Our target was a GINS subunit domain-containing protein from Sulfodiicoccus acidiphilus, possibly just one domain of it. The site was a helical surface where aliphatic and aromatic side chains lay among glutamates and arginines.

Here is the target sequence: MSLQRGKEGEVPRWLTGVTQILKPTQRLTLQELNRVLFQETQSASKPASLVPLHRDFYARVRELLNELKGQPDVSKKAESVARELVTLRLRKIMNLAFLGVQDPSIVQGMTDEELLLFSEIRELVNLYYGELIGERA

We began with this three-helix minibinder of 63 residues: SSRERIDALFIRIARILARFFSEDEIMEAFEEFFLEPAKSPEEEEAFQREIERMRRIYREILQ

Computed backbone of the complex, before any changes:
């Protein structure tokens, strides 16, 4: 019932908060979130080096942040960690999309939200080069 | 038109990115990617005009 009204058109669902029917079966802990950030930071200078994440990862992050709302100090830390992780990964994903990387092992490490964004940036780049300033095969 | 398709797609992408990146951070990322030169002076001018348009759109989304 929430299928069509739950979508904000062009905005991916992981950013809208309309994910009541997307409930992860495994709970993420703050320790695990920190570990992922540490691993992602270790490869920060390698844009082709995403830490592989399960497709539902950001749904689990949102549940974790929601669970922690009753503990203000911990909640602020978790939000900071999540924002830093997302920022770092989005920069890598933008670079991969601009370069046109199609290595399956790299693309398979993206969450569903990240893959959609990657694909949209690829489309933008292709439209830009193909229709406005000349084609680059 | 091609312009409208590009603007609509960029707006959709930018609404996501604006939650995480400032105008300067996004333009730095685009500049870093586009270090390879265009094949002609005409392509370079068109690219620079489109980069300026993207910056203005992004700035409006940031409010």
């Amino acid at each position: 019932m929430s299928l069509q009204r739950g979508k904000e058109g062009e905005v991916p669902r992981w950013l809208t908060g309309v994910t009541q029917i997307l409930k992860p079966t495994q709970r993420l802990t703050l320790q695990e979130l920190n570990r992922v950030l540490f691993q992602e930071t270790q490869s920060a200078s390698k844009p082709a080096s995403l830490v592989p994440l399960h497709r539902d990862f950001y749904a689990r992050v949102r549940e974790l942040l929601n669970e922690l709302k009753g503990q203000p100090d911990v909640s602020k830390k978790a939000e900071s960690v999540a924002r830093e992780l997302v920022t770092l990964r989005l920069r890598k994903i933008m670079n991969l999309a601009f370069l046109g990387v199609q290595d399956p092992s790299i693309v398979q490490g993206m969450t569903d939200e990240e893959l959609l964004l990657f694909s949209e940036i690829r489309e933008l780049v292709n439209l830009y080069y193909g229709e406005l300033i000349g084609e680059r095969a | 038109s091609s312009r409208e398709r590009i603007d609509a797609l960029f707006i959709r992408i930018a609404r996501i990115l604006a939650r995480f990146f400032s105008e300067d951070e996004i333009m730095e990322a685009f500049e870093e990617f586009f270090l390879e030169p265009a094949k002609s002076p005409e392509e370079e001018e068109a690219f620079q005009r489109e980069i300026e348009r993207m910056r203005r759109i992004y700035r409006e989304i940031l409010q």

All the structures and binding outcomes here came from computation, and none was measured. On the target, the site ran through two stretches, R83 to F98 and L117 to R136. Each candidate was made from the best design up to that point, which I will call the parent sequence, and was compared with it.

We started with S2L, in the binder's first helix. With this mutation, the complex was predicted to form far more readily. The serine had made a hydrogen bond to target E131. Leucine gave up that bond but stayed against E131 and also reached target L127 and L132. Covering those leucines probably outweighed both the hydrogen bond and the contacts that binder F47 lost with target Y128 and I133. This candidate became the parent sequence.

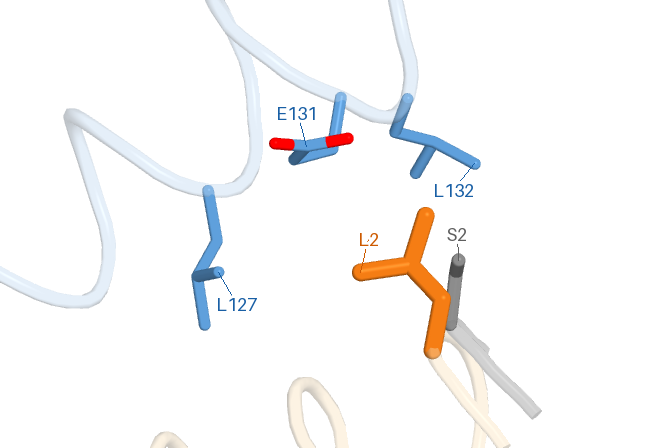
S2L, with the old side chain in gray, the new one in orange, and target L127, E131 and L132 in blue. In every panel, a dashed line is a polar contact in that particular model; the text goes by what most predictions agree on, which may be fewer bonds.

Evaluating L9K in the first helix together with F21M in the following loop suggested poorer predicted binding. The lysine kept the leucine's contacts with target E120, E123 and L124, and added salt bridges to both glutamates. Binder F21 had touched target T87, L90, R91 and M94, whereas methionine reached only M94. Either mutation could have been responsible, and neither was kept.

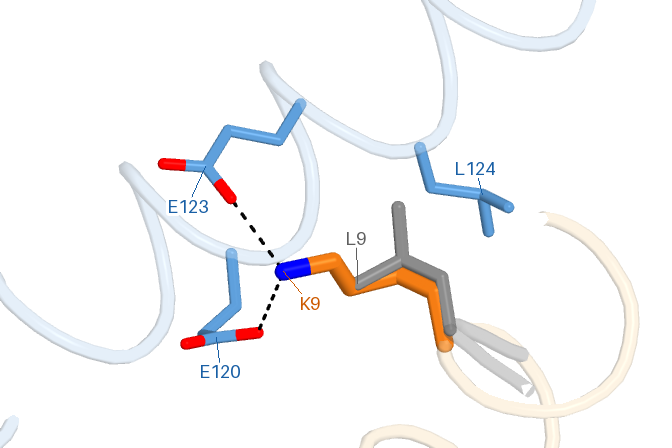
L9K beside target E120, E123 and L124, with the parent laid onto the candidate's pose.

F20D, at the end of the first helix, made the design bind far worse in the prediction. The phenylalanine had rested against target R83, V86 and L90. With aspartate, the binder could not be placed reliably, so I cannot describe new contacts. A small, charged side chain was presumably a poor partner for valine and leucine, even with an arginine nearby.

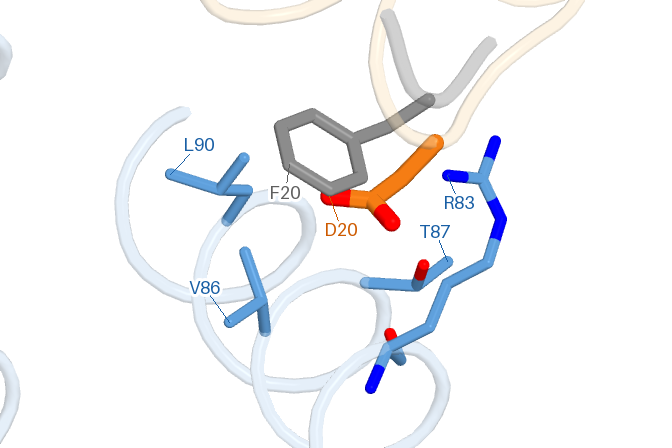
F20D laid onto the parent's pose, with target R83, V86, T87 and L90.

R19K in the first helix, paired with E43Y in the third, was expected to render the binder far less potent than the parent sequence. Binder R19 had made a backbone hydrogen bond to target R83, while the lysine held no stable contact. Position 43 only grazed target I133, before and after. These modest changes did not readily explain so large a loss.

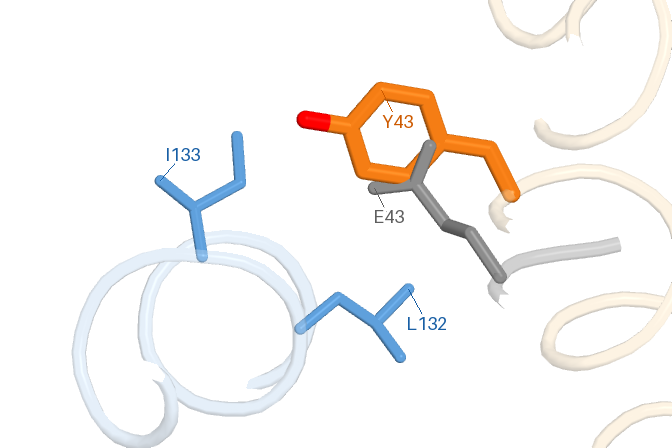
E43Y near target L132 and I133.

When the binder underwent F20H, its modelled complex formed far less readily. Histidine still lay against target V86 and L90, although it no longer touched target R83. So keeping a ring was not enough. My reading is that the smaller, more polar imidazole covered this hydrophobic patch less well than phenylalanine did.

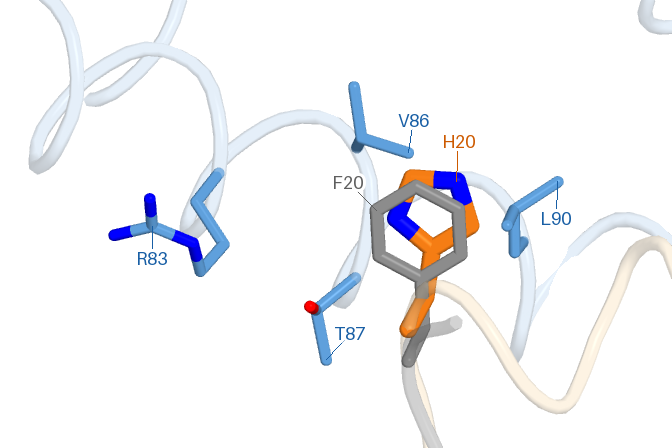
F20H among target R83, V86, T87 and L90.

Assessing L9K alone pointed to far poorer predicted binding. Again the lysine formed salt bridges with target E120 and E123, and it still touched target L124. Notice how attractive that looked on paper. But exposed salt bridges often gain little over contact with water, and leucine probably fitted better against L124 and the nonpolar stems of the glutamates.

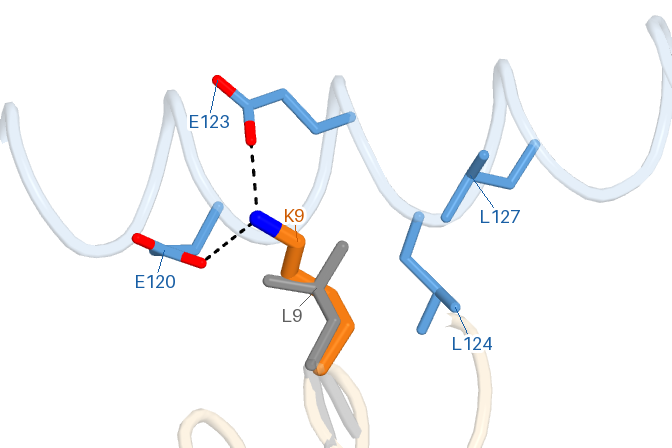
L9K with target E120, E123, L124 and L127.

For F34Y, in the second helix, the prediction was that the design bound far worse. The phenylalanine had sat against target Y128 and Y129, and the candidate gave no trustworthy arrangement of the complex. The only chemical addition was a hydroxyl, which may have lacked either room or a hydrogen-bonding partner.

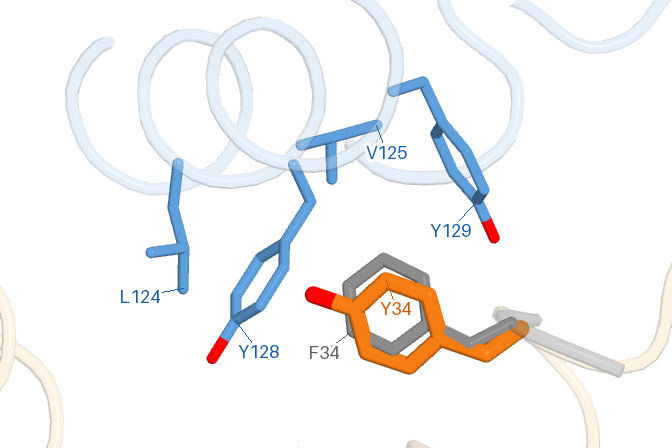
F34Y superimposed on the parent's pose, with target L124, V125, Y128 and Y129.

F21Q in the loop and E50L in the third helix left the binder with far lower computed potency. In the parent, F21 had covered target T87, L90, R91 and M94, while E50 had hydrogen-bonded to target Y128 and touched L132. No dependable pose emerged afterwards. The pair removed both a broad hydrophobic contact and a hydrogen-bond acceptor, and I cannot separate their costs.

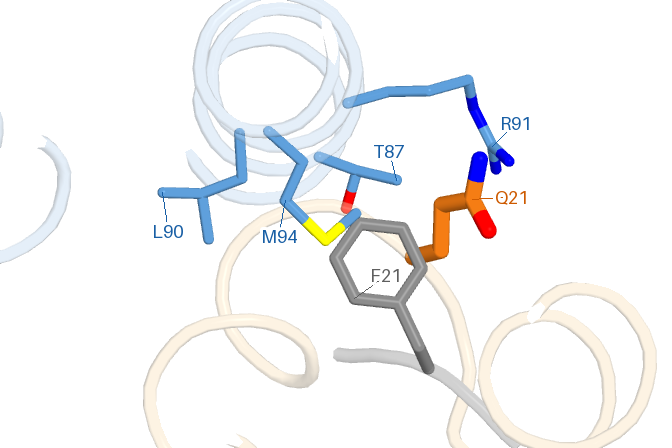
F21Q placed on the parent's pose, with target T87, L90, R91 and M94.

With R19K in the first helix and P37L in the second, the complex was expected to form more readily. The lysine preserved the backbone hydrogen bond to target R83. The proline had made no lasting contact, but leucine reached target Y129 and I133. Binder I6 also gained target L124, and binder F47 gained target L132. Extra hydrophobic contact, perhaps with a more regular helix, was a plausible reason, although P37L was never tried alone. Both mutations joined S2L in the parent sequence.

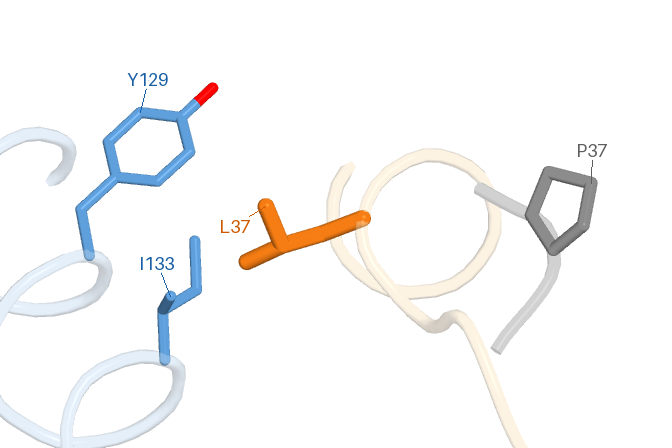
P37L beside target Y129 and I133, with the earlier binder laid onto the new pose.

The calculation for I6V with F20H, both in the first helix, suggested far poorer binding. Valine kept target L124, L127 and Y128 but lost E131. Histidine still met target V86 and L90, yet its binder neighbours lost contacts: K19 its bond to target R83, and F21 its hold on target R91 and M94. The earlier F20H result made histidine the likelier cause.

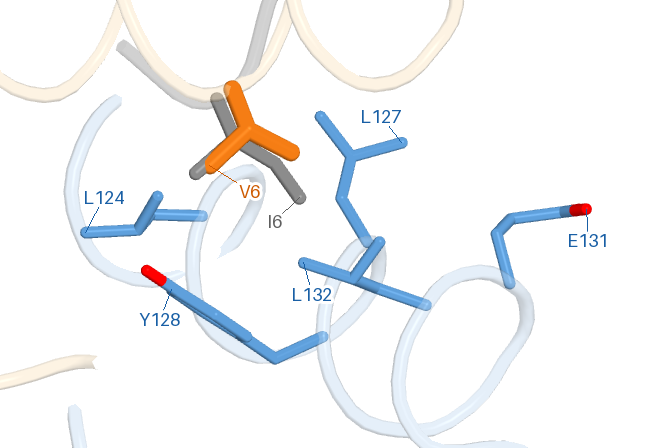
I6V among target L124, L127, Y128, E131 and L132.

E43Y and E50N, both in the third helix, were predicted to make the design bind far worse. In this parent, E43 had formed a salt bridge with target R136, and tyrosine traded that for contact with target L132. Asparagine at binder position 50 stayed against target Y128 but lacked the glutamate's hydrogen bond. Either missing polar interaction might have mattered.

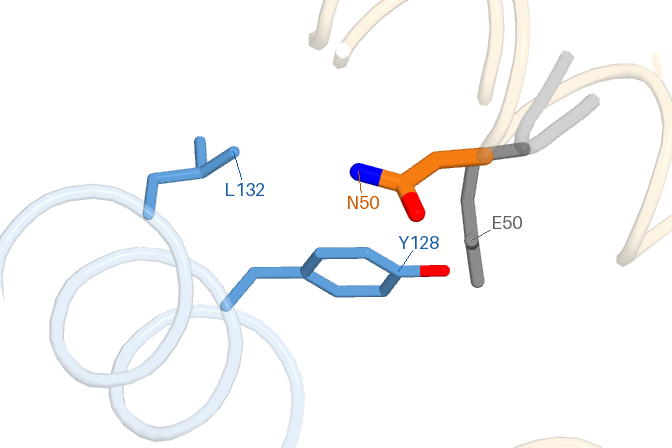
E50N next to target Y128 and L132.

L9K with A18G, both in the first helix, rendered the binder far less potent in the model. Lysine once more paired with target E120 and E123, while binder R5 lost its own salt bridge to E123. Binder position 18 had no consistent contact as either residue. Glycine could have loosened the helix, but L9K had already been costly without it.

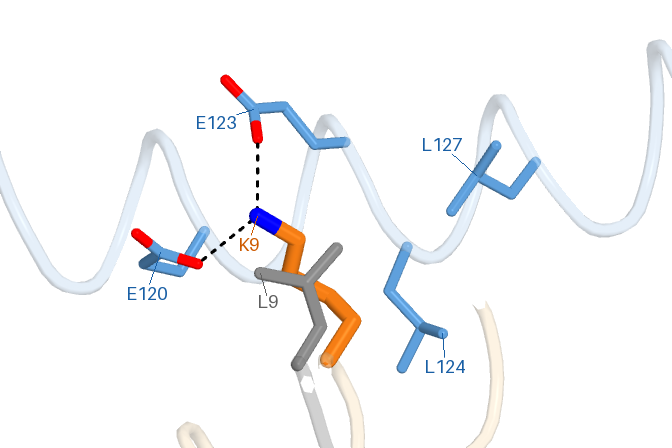
L9K alongside target E120, E123, L124 and L127.

When F20H alone was made in the updated parent sequence, the complex was predicted to form far less readily. Phenylalanine had touched target V86 and L90, and histidine kept only V86. Binder F21 lost target R91 and M94, and binder E25 lost its salt bridge to R91. The phenylalanine thus seemed to help seat this whole corner of the binder.

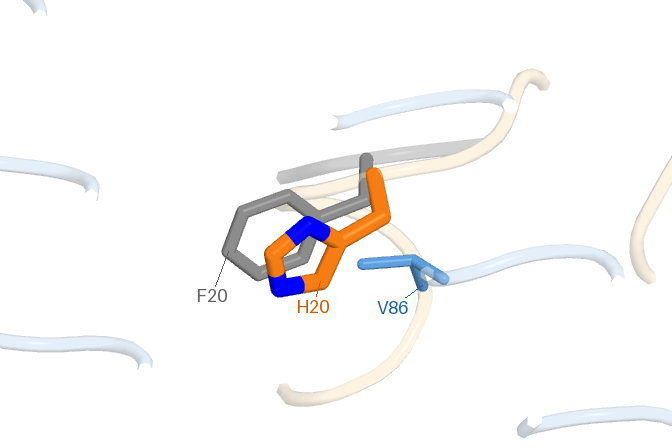
F20H and target V86, with the parent overlaid on the candidate's pose.

Evaluating E50N by itself indicated far poorer computed binding. The shorter, neutral side chain still touched target Y128, but the hydrogen bond was gone, and binder L37 lost target I133. This mutation was therefore enough for a large loss without E43Y, probably because the glutamate's reach and charge suited the tyrosine hydroxyl.

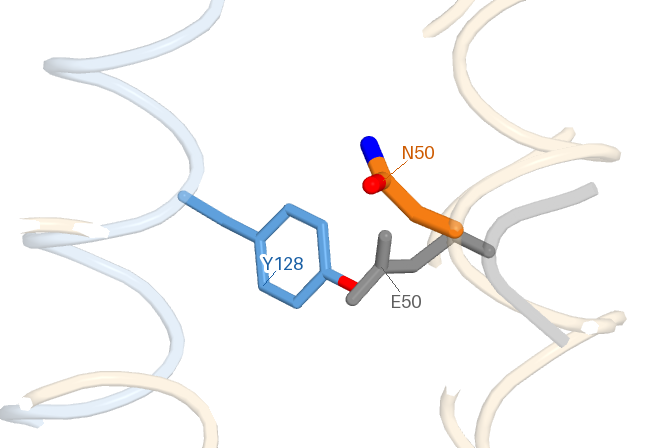
E50N beside target Y128.

I6V in the first helix with I26V in the second made the design bind about the same, by prediction. Binder V6 kept target L127 and Y128 and exchanged L124 and E131 for L132, while binder F10 picked up L124. Position 26 had no persistent target contact either way. Small rearrangements apparently made up for the shorter side chains, and the parent sequence stayed as it was.

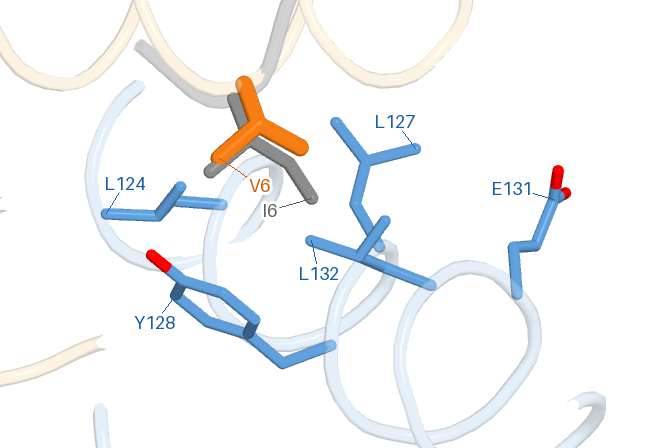
I6V with target L124, L127, Y128, E131 and L132.

A29F, in the second helix, was expected to leave the binder far less potent than the parent sequence. Alanine had only brushed target F98, whereas phenylalanine met target M94, N95 and F98. Elsewhere, however, binder I6 lost target E131 and binder F47 lost target L132. The bulky ring may have gained its local contacts by disturbing the wider fit.

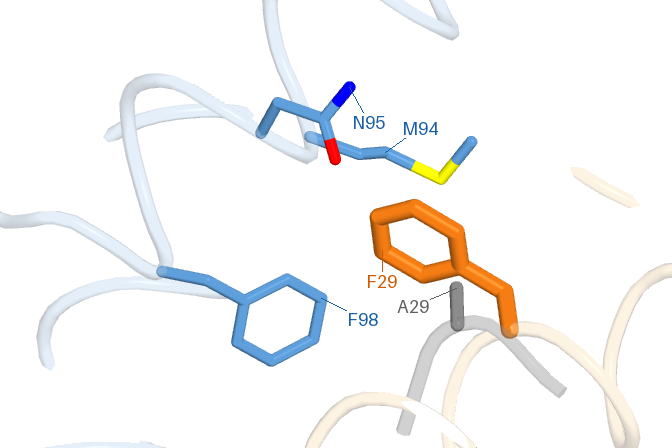
A29F with target M94, N95 and F98.

The best design overall carried S2L, R19K and P37L. Its interface was modelled with confidence, and it was predicted to bind far better than the starting design.

Here is its sequence: SLRERIDALFIRIARILAKFFSEDEIMEAFEEFFLELAKSPEEEEAFQREIERMRRIYREILQ

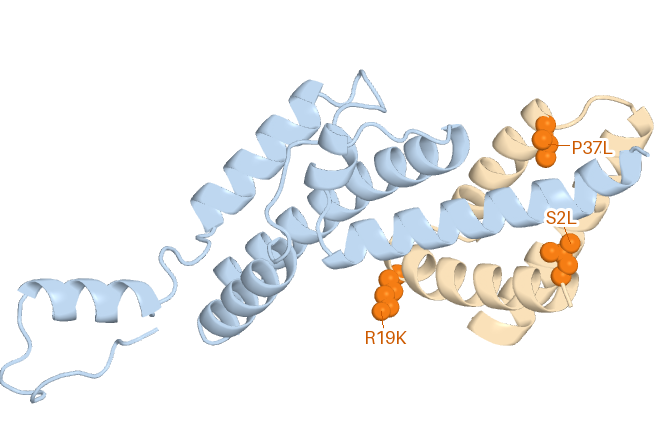
The whole final complex, with the target in pale blue, the binder in pale orange, and side chains that differ from the start as orange spheres.

So what did this target want from a binder? The predictions favored a broad hydrophobic face. Along the first helix, binder L2, I6, L9 and I13 covered the target from L117 to E131, and leucine at position 2 was the one gain traced to a single mutation. Position 6 tolerated valine, at least alongside I26V. Binder F20 and F21 covered the target patch from V86 to M94, with the evidence for phenylalanine strongest at 20, since 21 was never changed alone. In the second helix, the predictions favored F34 against target Y128 and, in company with K19, a leucine at 37 reaching target Y129 and I133.

Among the polar positions, they favored binder E50 as a hydrogen-bond partner for target Y128. Binder E43 paired with target R136, though its separate worth remained untested. They disfavored aspartate or histidine at binder position 20, tyrosine at 34, asparagine at 50, lysine at 9 and phenylalanine at 29. Those last two are the ones I would ask you to remember: one added salt bridges, the other added packing, and both were predicted to bind far worse than the simple hydrophobic residues they replaced.